Designing a minibinder against a CopG family protein

The target is a CopG family ribbon-helix-helix protein from the PVC group.

Target sequence: MIRGKGMKKEKQNYKRFSVTMPAELYEELEEMAEDRGMDNRSMMISDLVKREVLKHRQLDRSRVMAGTLTISYDAAVDDCANRLIALRRNYLDEVISTFQVMLEDGKNLEIWLVQGQVEVLHTLLSRALKCSKSMMGQITFADAILPPLRTNR

Starting binder: GAEDLDIEKDLPEELKGLSPQDIEFIKLQTAMQINAAEEDPEINLSKQDMIAIGRANIQLVKKLKANPKEDAVVPLTVDGKKYVMILFAKN

The predicted pose of the binder on its target:
Amino acid sequence: MIRGKGMKKEKQNYKRFSVTMPAELYEELEEMAEDRGMDNRSMMISDLVKREVLKHRQLDRSRVMAGTLTISYDAAVDDCANRLIALRRNYLDEVISTFQVMLEDGKNLEIWLVQGQVEVLHTLLSRALKCSKSMMGQITFADAILPPLRTNR
Amino acid sequence: GAEDLDIEKDLPEELKGLSPQDIEFIKLQTAMQINAAEEDPEINLSKQDMIAIGRANIQLVKKLKANPKEDAVVPLTVDGKKYVMILFAKN
Repeated sequence: MIRGKGMKKEKQNYKRFSVTMPAELYEELEEMAEDRGMDNRSMMISDLVKREVLKHRQLDRSRVMAGTLTISYDAAVDDCANRLIALRRNYLDEVISTFQVMLEDGKNLEIWLVQGQVEVLHTLLSRALKCSKSMMGQITFADAILPPLRTNR
Repeated sequence: GAEDLDIEKDLPEELKGLSPQDIEFIKLQTAMQINAAEEDPEINLSKQDMIAIGRANIQLVKKLKANPKEDAVVPLTVDGKKYVMILFAKN
């Protein structure tokens, strides 16, 4: 794994630490765990921290991150397929794959697996949203970087 | 969710011949695609659907490695409907 996440053999490394918090906050945490059906407090805390770490990483707009760009549009209102193809040609370094899912009533969902500088990925999303007046979309960043695909080795 | 699919357990024969790095790519891309698709409440992926997505990603990587200058294209069926997945070749 790369720096920001280590390039180690695939062992799971867990670190243990202790936290102190106000008793009232602790009781609220326990209630939240019960309400969410999460009996594993460590897992819940890890998920909360992971979300904040991902938000923090995104603040460095020159940082390279992987993510999914999810866009949907109504092809009956505006069939923007050719505009999306043209857009992807300008982002060949960032767009790794597409997976197209057809929904009811002529609505199309496309999932673009992307990797690149956060600033560039946000620009890509902004441009994709302009390809159709019916376009909706978002980008969700992953906590891992996709390894390169190589023909040697 | 993507946690319901374990590519190495569910598709072990298809992974033969692939490097650990290729397998890591397939696992990450598959998980990301499943999680992104399930953000839409109209999409409910069965275990069989998730296996189909995982198998398509394995096929995409194998096709790209066999022809690195050509985009890899794999058709697949999810919930009885036909779709296409594309893995782009890099310059």

All structures and binding effects described here are computed predictions, not measurements.

What does Q21Y/I43W/F88N do to the starting binder? The mutant ranks far lower, so the start remains the incumbent. Originally, binder Gln21 lies against target Pro147 and Pro148, binder Ile43 meets target Leu103, and binder Phe88 covers the target strand around Ser97. The mutant cannot be placed reliably on the target, leaving the responsible mutation unknown.

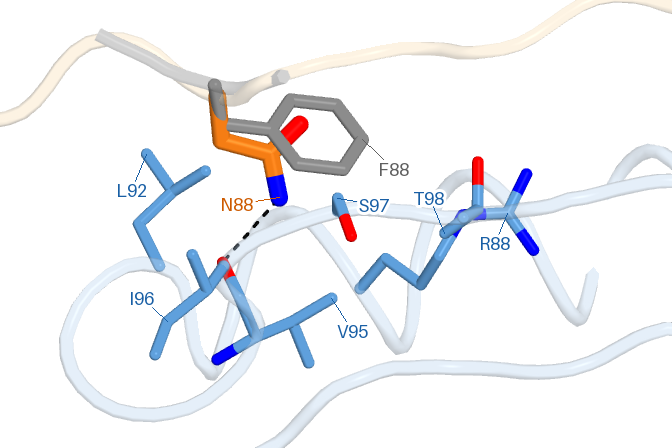
F88N near target Arg88, Val95, Ile96 and Ser97, with the old side chain gray, the new one orange and target residues blue. Each close-up shows one of several predicted models, with close polar atoms joined by dashes; the text counts only contacts that most of the models share.

How does Q33F/V84E/M85Q compare? It is a better predicted binder and becomes the incumbent. In the binder's first helix, Gln33 only grazed the target, whereas Phe33 settles against target Ser97, Thr98, Phe99, Ile111 and Leu113, a largely nonpolar patch suited to a ring. On the binder's second strand, Glu84 gains a backbone hydrogen bond with target Gln100, while Gln85 keeps methionine's contact with target Phe99. The fuller packing plausibly helps, though all three mutations arrive together.

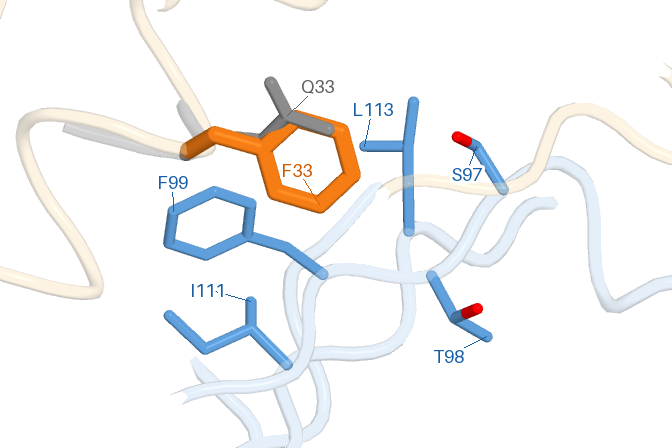
Q33F beside target Ser97, Thr98, Phe99, Ile111 and Leu113.

What follows from Q29A, in the same helix? Predicted affinity increases, and the mutation is kept. Binder Gln29 hydrogen-bonded to target Ser97 and pressed against Leu113, while alanine only brushes target Leu113 and Leu146. Burying a polar amide among these leucines may cost more than its hydrogen bond repays.

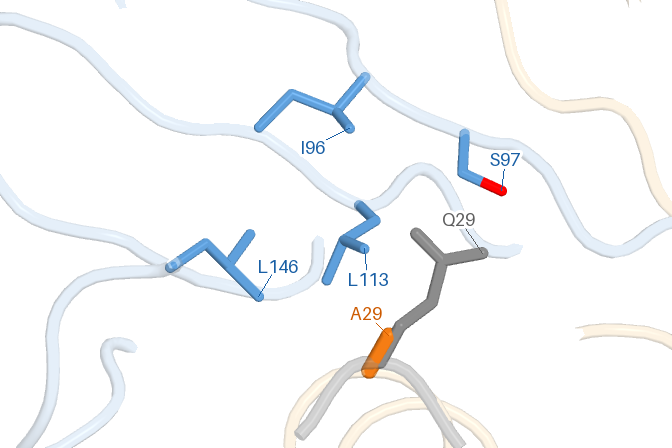
Q29A among target Ile96, Ser97, Leu113 and Leu146.

Where does Q21L/A37K/K81L rank? It is about level with the incumbent, which stays. Binder Leu21 gives up glutamine's hydrogen bond to the backbone of target Pro148, Lys37 reaches target Leu109 and Ile111 more fully than alanine did, and position 81 remains peripheral. Gains and losses may cancel, or each may matter little.

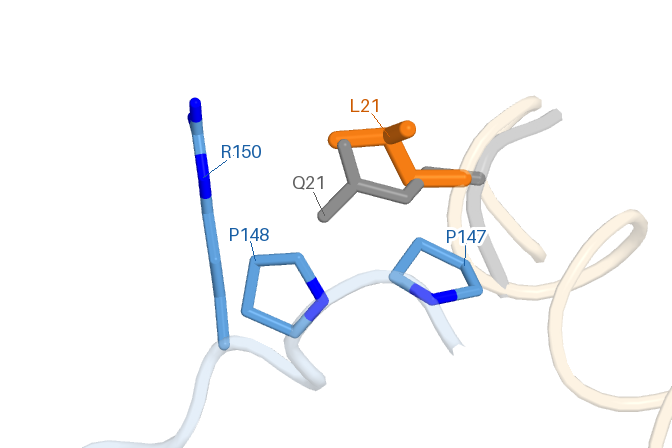
Q21L near target Pro147, Pro148 and Arg150.

What is the effect of E24V/M32Y? Predicted affinity hardly moves, and neither mutation is kept. Binder Val24 rests on target Pro147 as glutamate did. Binder Tyr32 keeps methionine's contacts with target Leu113 and Ala142 but leaves Ala66, Gly67 and Thr68, instead touching Leu146 and hydrogen-bonding to the Ala144 backbone. This looks like an even trade.

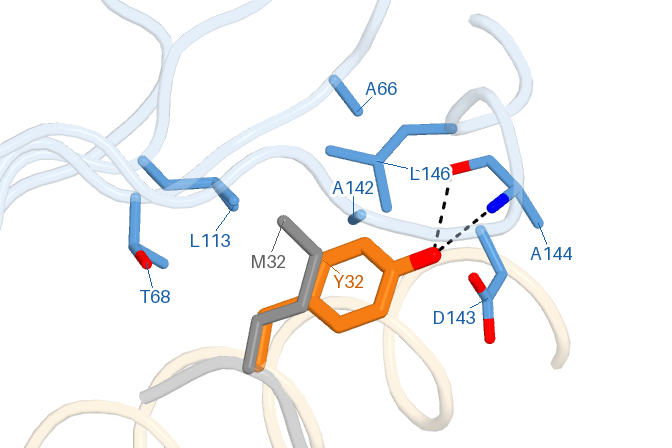
M32Y amid target Ala66, Thr68, Leu113, Ala142, Ala144 and Leu146.

How does Y83H fare? It ranks about the same, so tyrosine stays. Both rings on this binder strand lie against target Phe99 and Val101, and histidine adds hydrogen bonds to the backbone of target Gln100 and Met102. These bring no evident gain, perhaps because they merely replace bonds to water.

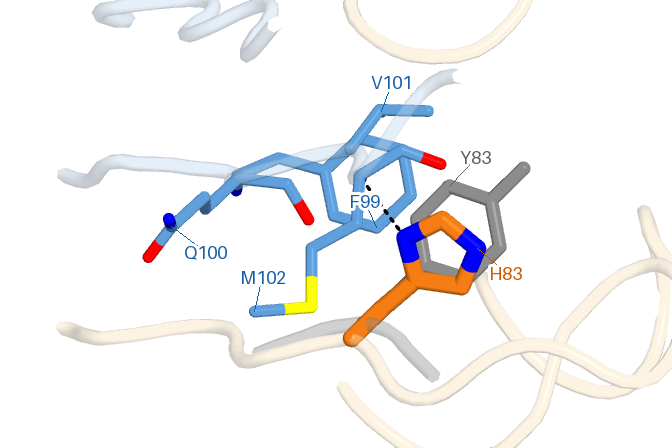
Y83H alongside target Phe99, Gln100, Val101 and Met102.

What happens with V61L/L87V/F88V? This mutant is a much poorer predicted binder and is dropped. Binder positions 61 and 87 both lose their packing against target Leu149, and Val87 also leaves target Ile96. Binder Val88 shifts toward target Arg89 and Leu92, losing the backbone hydrogen bond with Ile96. Disruption of this nonpolar cluster and the adjoining strand pairing probably outweighs a new salt bridge from binder Asp71 to target Arg89.

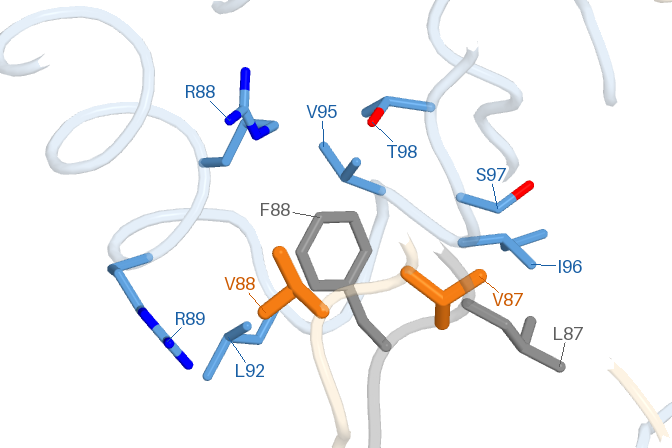
L87V and F88V near target Arg89, Leu92, Val95, Ile96 and Ser97.

What comes of the charge reversal K82E? The ranking is essentially unchanged, and the incumbent stands. Lysine and glutamate alike only skim target Gln100, Val101 and Met102, none of them charged, which may explain the indifference.

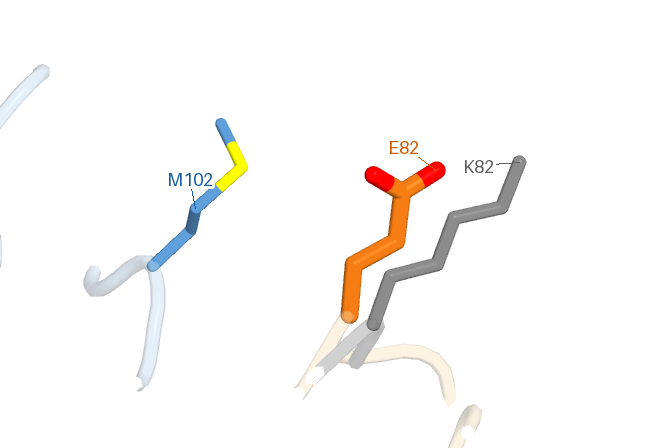
K82E next to target Met102.

What about E84V, which restores the starting residue? It is predicted to destabilize the complex, so binder Glu84 stays. The backbone hydrogen bond with target Gln100 survives, so the contacts do not explain the loss. The comparison does suggest that glutamate contributed to the earlier gain from Q33F/V84E/M85Q.

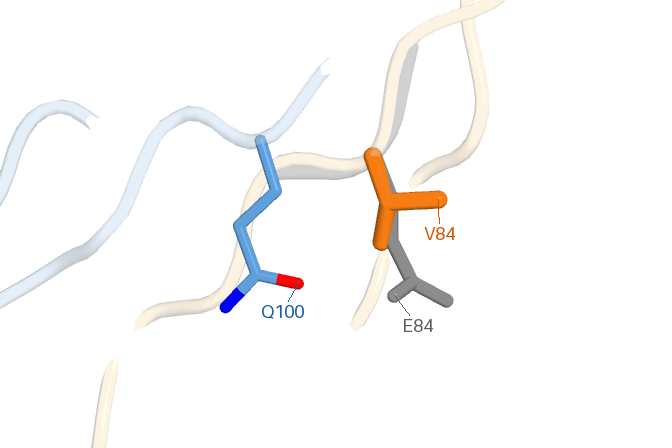
E84V opposite target Gln100.

How does A36D/E84D/I86L perform? Predicted affinity decreases sharply, and the mutant is discarded. Binder positions 84 and 86 keep their backbone bonds. Binder Ala36 fitted against target Thr68 and Ile111, and aspartate adds hydrogen bonds to target Thr68 and Thr70 but puts a charge beside the nonpolar isoleucine. Burying that charge is a plausible cost, although the other mutations may share the blame.

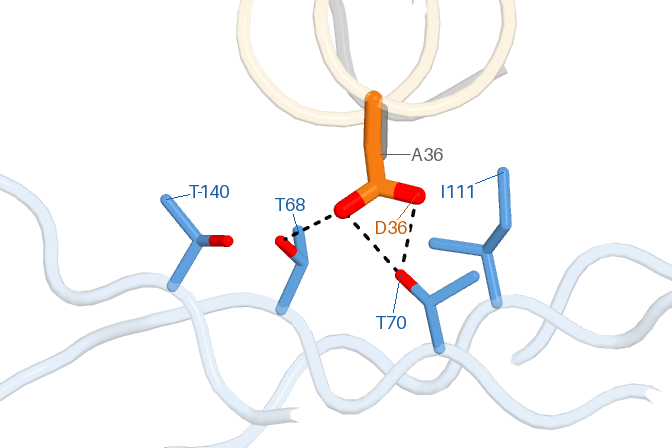
A36D among target Thr68, Thr70, Ile111 and Thr140.

Where does Y83E/L87F land? It ranks lower and is set aside. Binder Glu83 brings a charge to target Phe99 and Val101, where a ring lay before. Binder Phe87 keeps leucine's contacts with target Ile96 and Leu149, but binder Lys65 and Pro68 lose touch with target Arg150 and Thr151. Either the charge or the added bulk could be responsible.

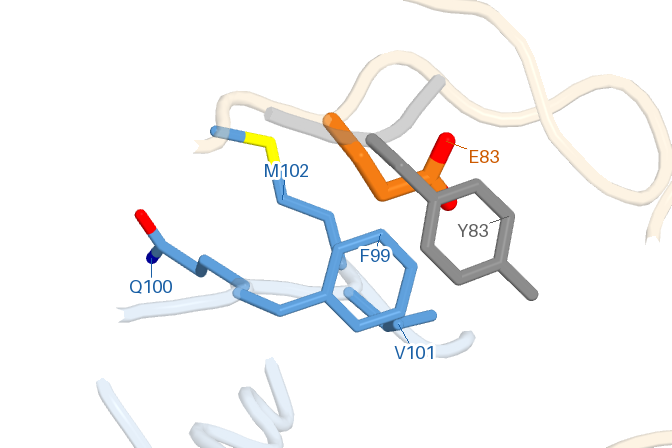
Y83E beside target Phe99, Gln100, Val101 and Met102.

What does F88M do? Predicted binding is much the same, and phenylalanine is retained. Methionine in this binder loop loses the ring's contacts with target Ser97 and Thr98, but lies against Val95 and Ile96 and preserves the backbone bond to Ile96. An aromatic side chain appears dispensable here.

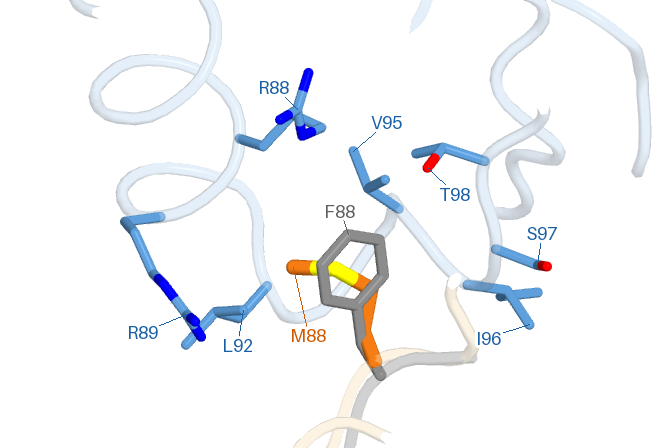
F88M near target Val95, Ile96, Ser97 and Thr98.

How does Q21H/L28M rank? It roughly ties with the incumbent and is not adopted. Binder His21 loses the hydrogen bond to target Pro148, while Met28 keeps leucine's contacts with target Ala144 and Leu146 and adds Ile145. Either nonpolar side chain seems to suit position 28.

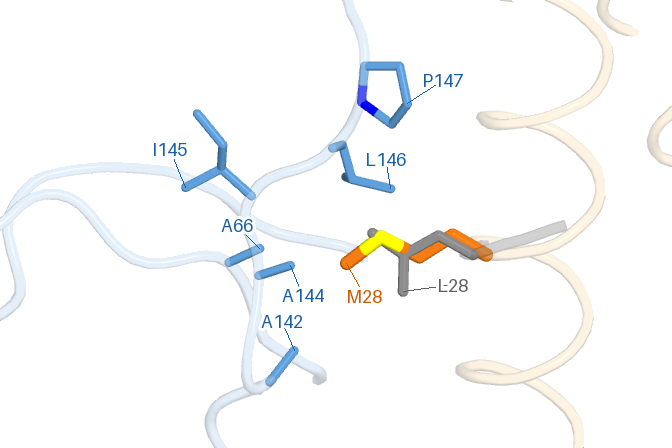
L28M against target Ala144, Ile145 and Leu146.

What is the result of A36Y? It is predicted to destabilize the complex severely, so alanine stays. The ring reaches target Thr70 and Leu109 and still meets Ile111, but contact with Thr68 is lost, as is the hydrogen bond from binder Glu39 to target Gln138. The binder helix probably sits too close to the target here to accommodate tyrosine.

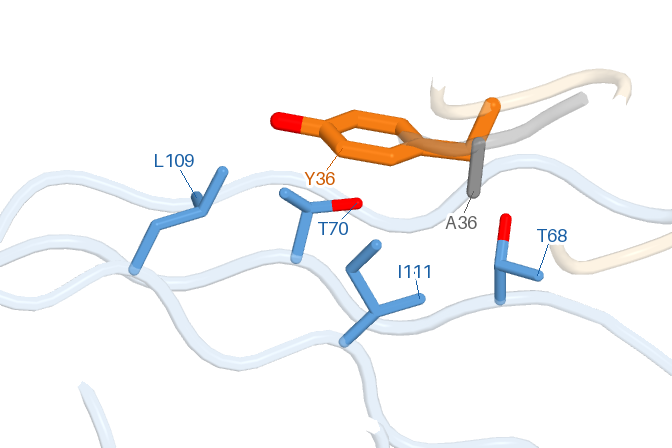
A36Y among target Thr68, Thr70, Leu109 and Ile111.

What happens under I53V/Y83A? The mutant ranks higher and takes over as the incumbent. Val53, in the binder's second helix, still meets target Phe99, while binder Ala83 lets go of Phe99 and keeps Val101. Binder Val78 now packs against both target residues. The smaller side chains may let this neighbor move in, though neither mutation is tested alone.

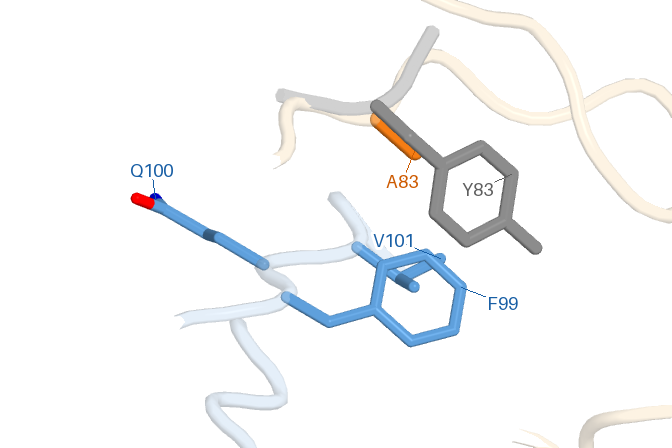
Y83A beside target Phe99, Gln100 and Val101.

How does Q85M/I86T compare? Predicted affinity holds steady, and the incumbent is unchanged. Binder position 85 contacts target Phe99 either way, and Thr86 keeps isoleucine's backbone hydrogen bonds to target Ser97 and Thr98. Such bonds need no particular side chain, which may explain the tolerance.

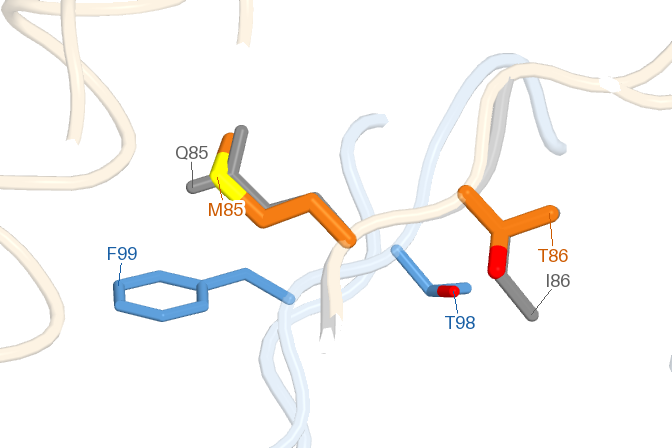
Q85M and I86T near target Thr98 and Phe99.

What is the outcome of K82V/A83N/F88V? It is a poorer predicted binder and is not kept. Binder Val82 loses lysine's backbone pairing with target Met102. Binder Asn83 bonds to that backbone instead but leaves target Val101, as does binder Val78. Of phenylalanine's broad footprint, binder Val88 retains only target Ile96. The thinner nonpolar packing may account for the decline, with no single mutation isolated.

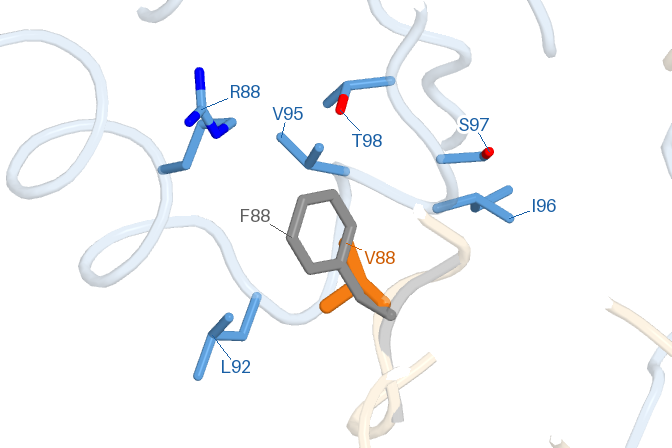
F88V near target Arg88, Val95, Ile96, Ser97 and Thr98.

And F88E? It ranks about even, so the incumbent remains. The binder's glutamate gives up the ring's packing and the backbone bond with target Ile96, but forms a salt bridge with target Arg88. The charge pairing may make up for what is lost.

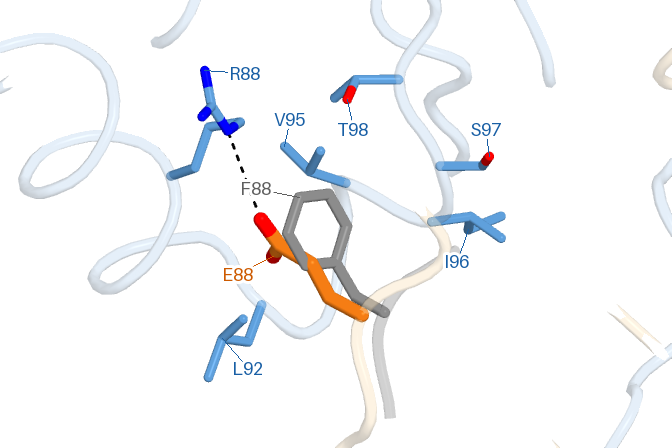
F88E near target Arg88, Val95, Ile96, Ser97 and Thr98.

The best design overall carries Q29A/Q33F/I53V/Y83A/V84E/M85Q. It ranks far higher than the start, and its interface is modelled with confidence.

Final binder: GAEDLDIEKDLPEELKGLSPQDIEFIKLATAMFINAAEEDPEINLSKQDMIAVGRANIQLVKKLKANPKEDAVVPLTVDGKKAEQILFAKN

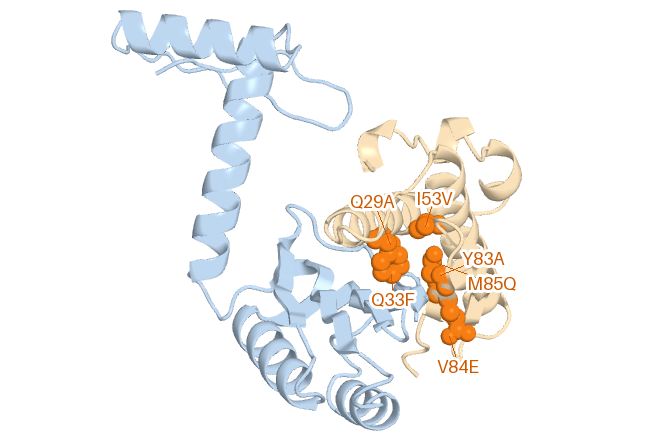
The whole final complex, with the target pale blue, the binder pale orange and side chains that differ from the start as orange spheres.

For this target, the predictions favor a helix with a mostly nonpolar face beside a strand that pairs with the target's backbone from Ile96 to Met102. On the helix, they favor phenylalanine at binder position 33 against target Phe99, Ile111 and Leu113, small alanines at 29 and 36, and sizeable, mainly nonpolar residues at 25, 28 and 32. Binder Val61 and Leu87 cover target Leu149, and Val53 with Ala83 accompanies closer packing of Val78 on target Phe99 and Val101. Glutamate is preferred to valine at binder position 84, while 82 tolerates either charge and 88 accepts phenylalanine, methionine or glutamate. The predictions argue against bulk at 36 and glutamine at 29 and, less certainly, against charge at 36 or 83 and combined changes that loosen the packing on target Ile96 and Leu149.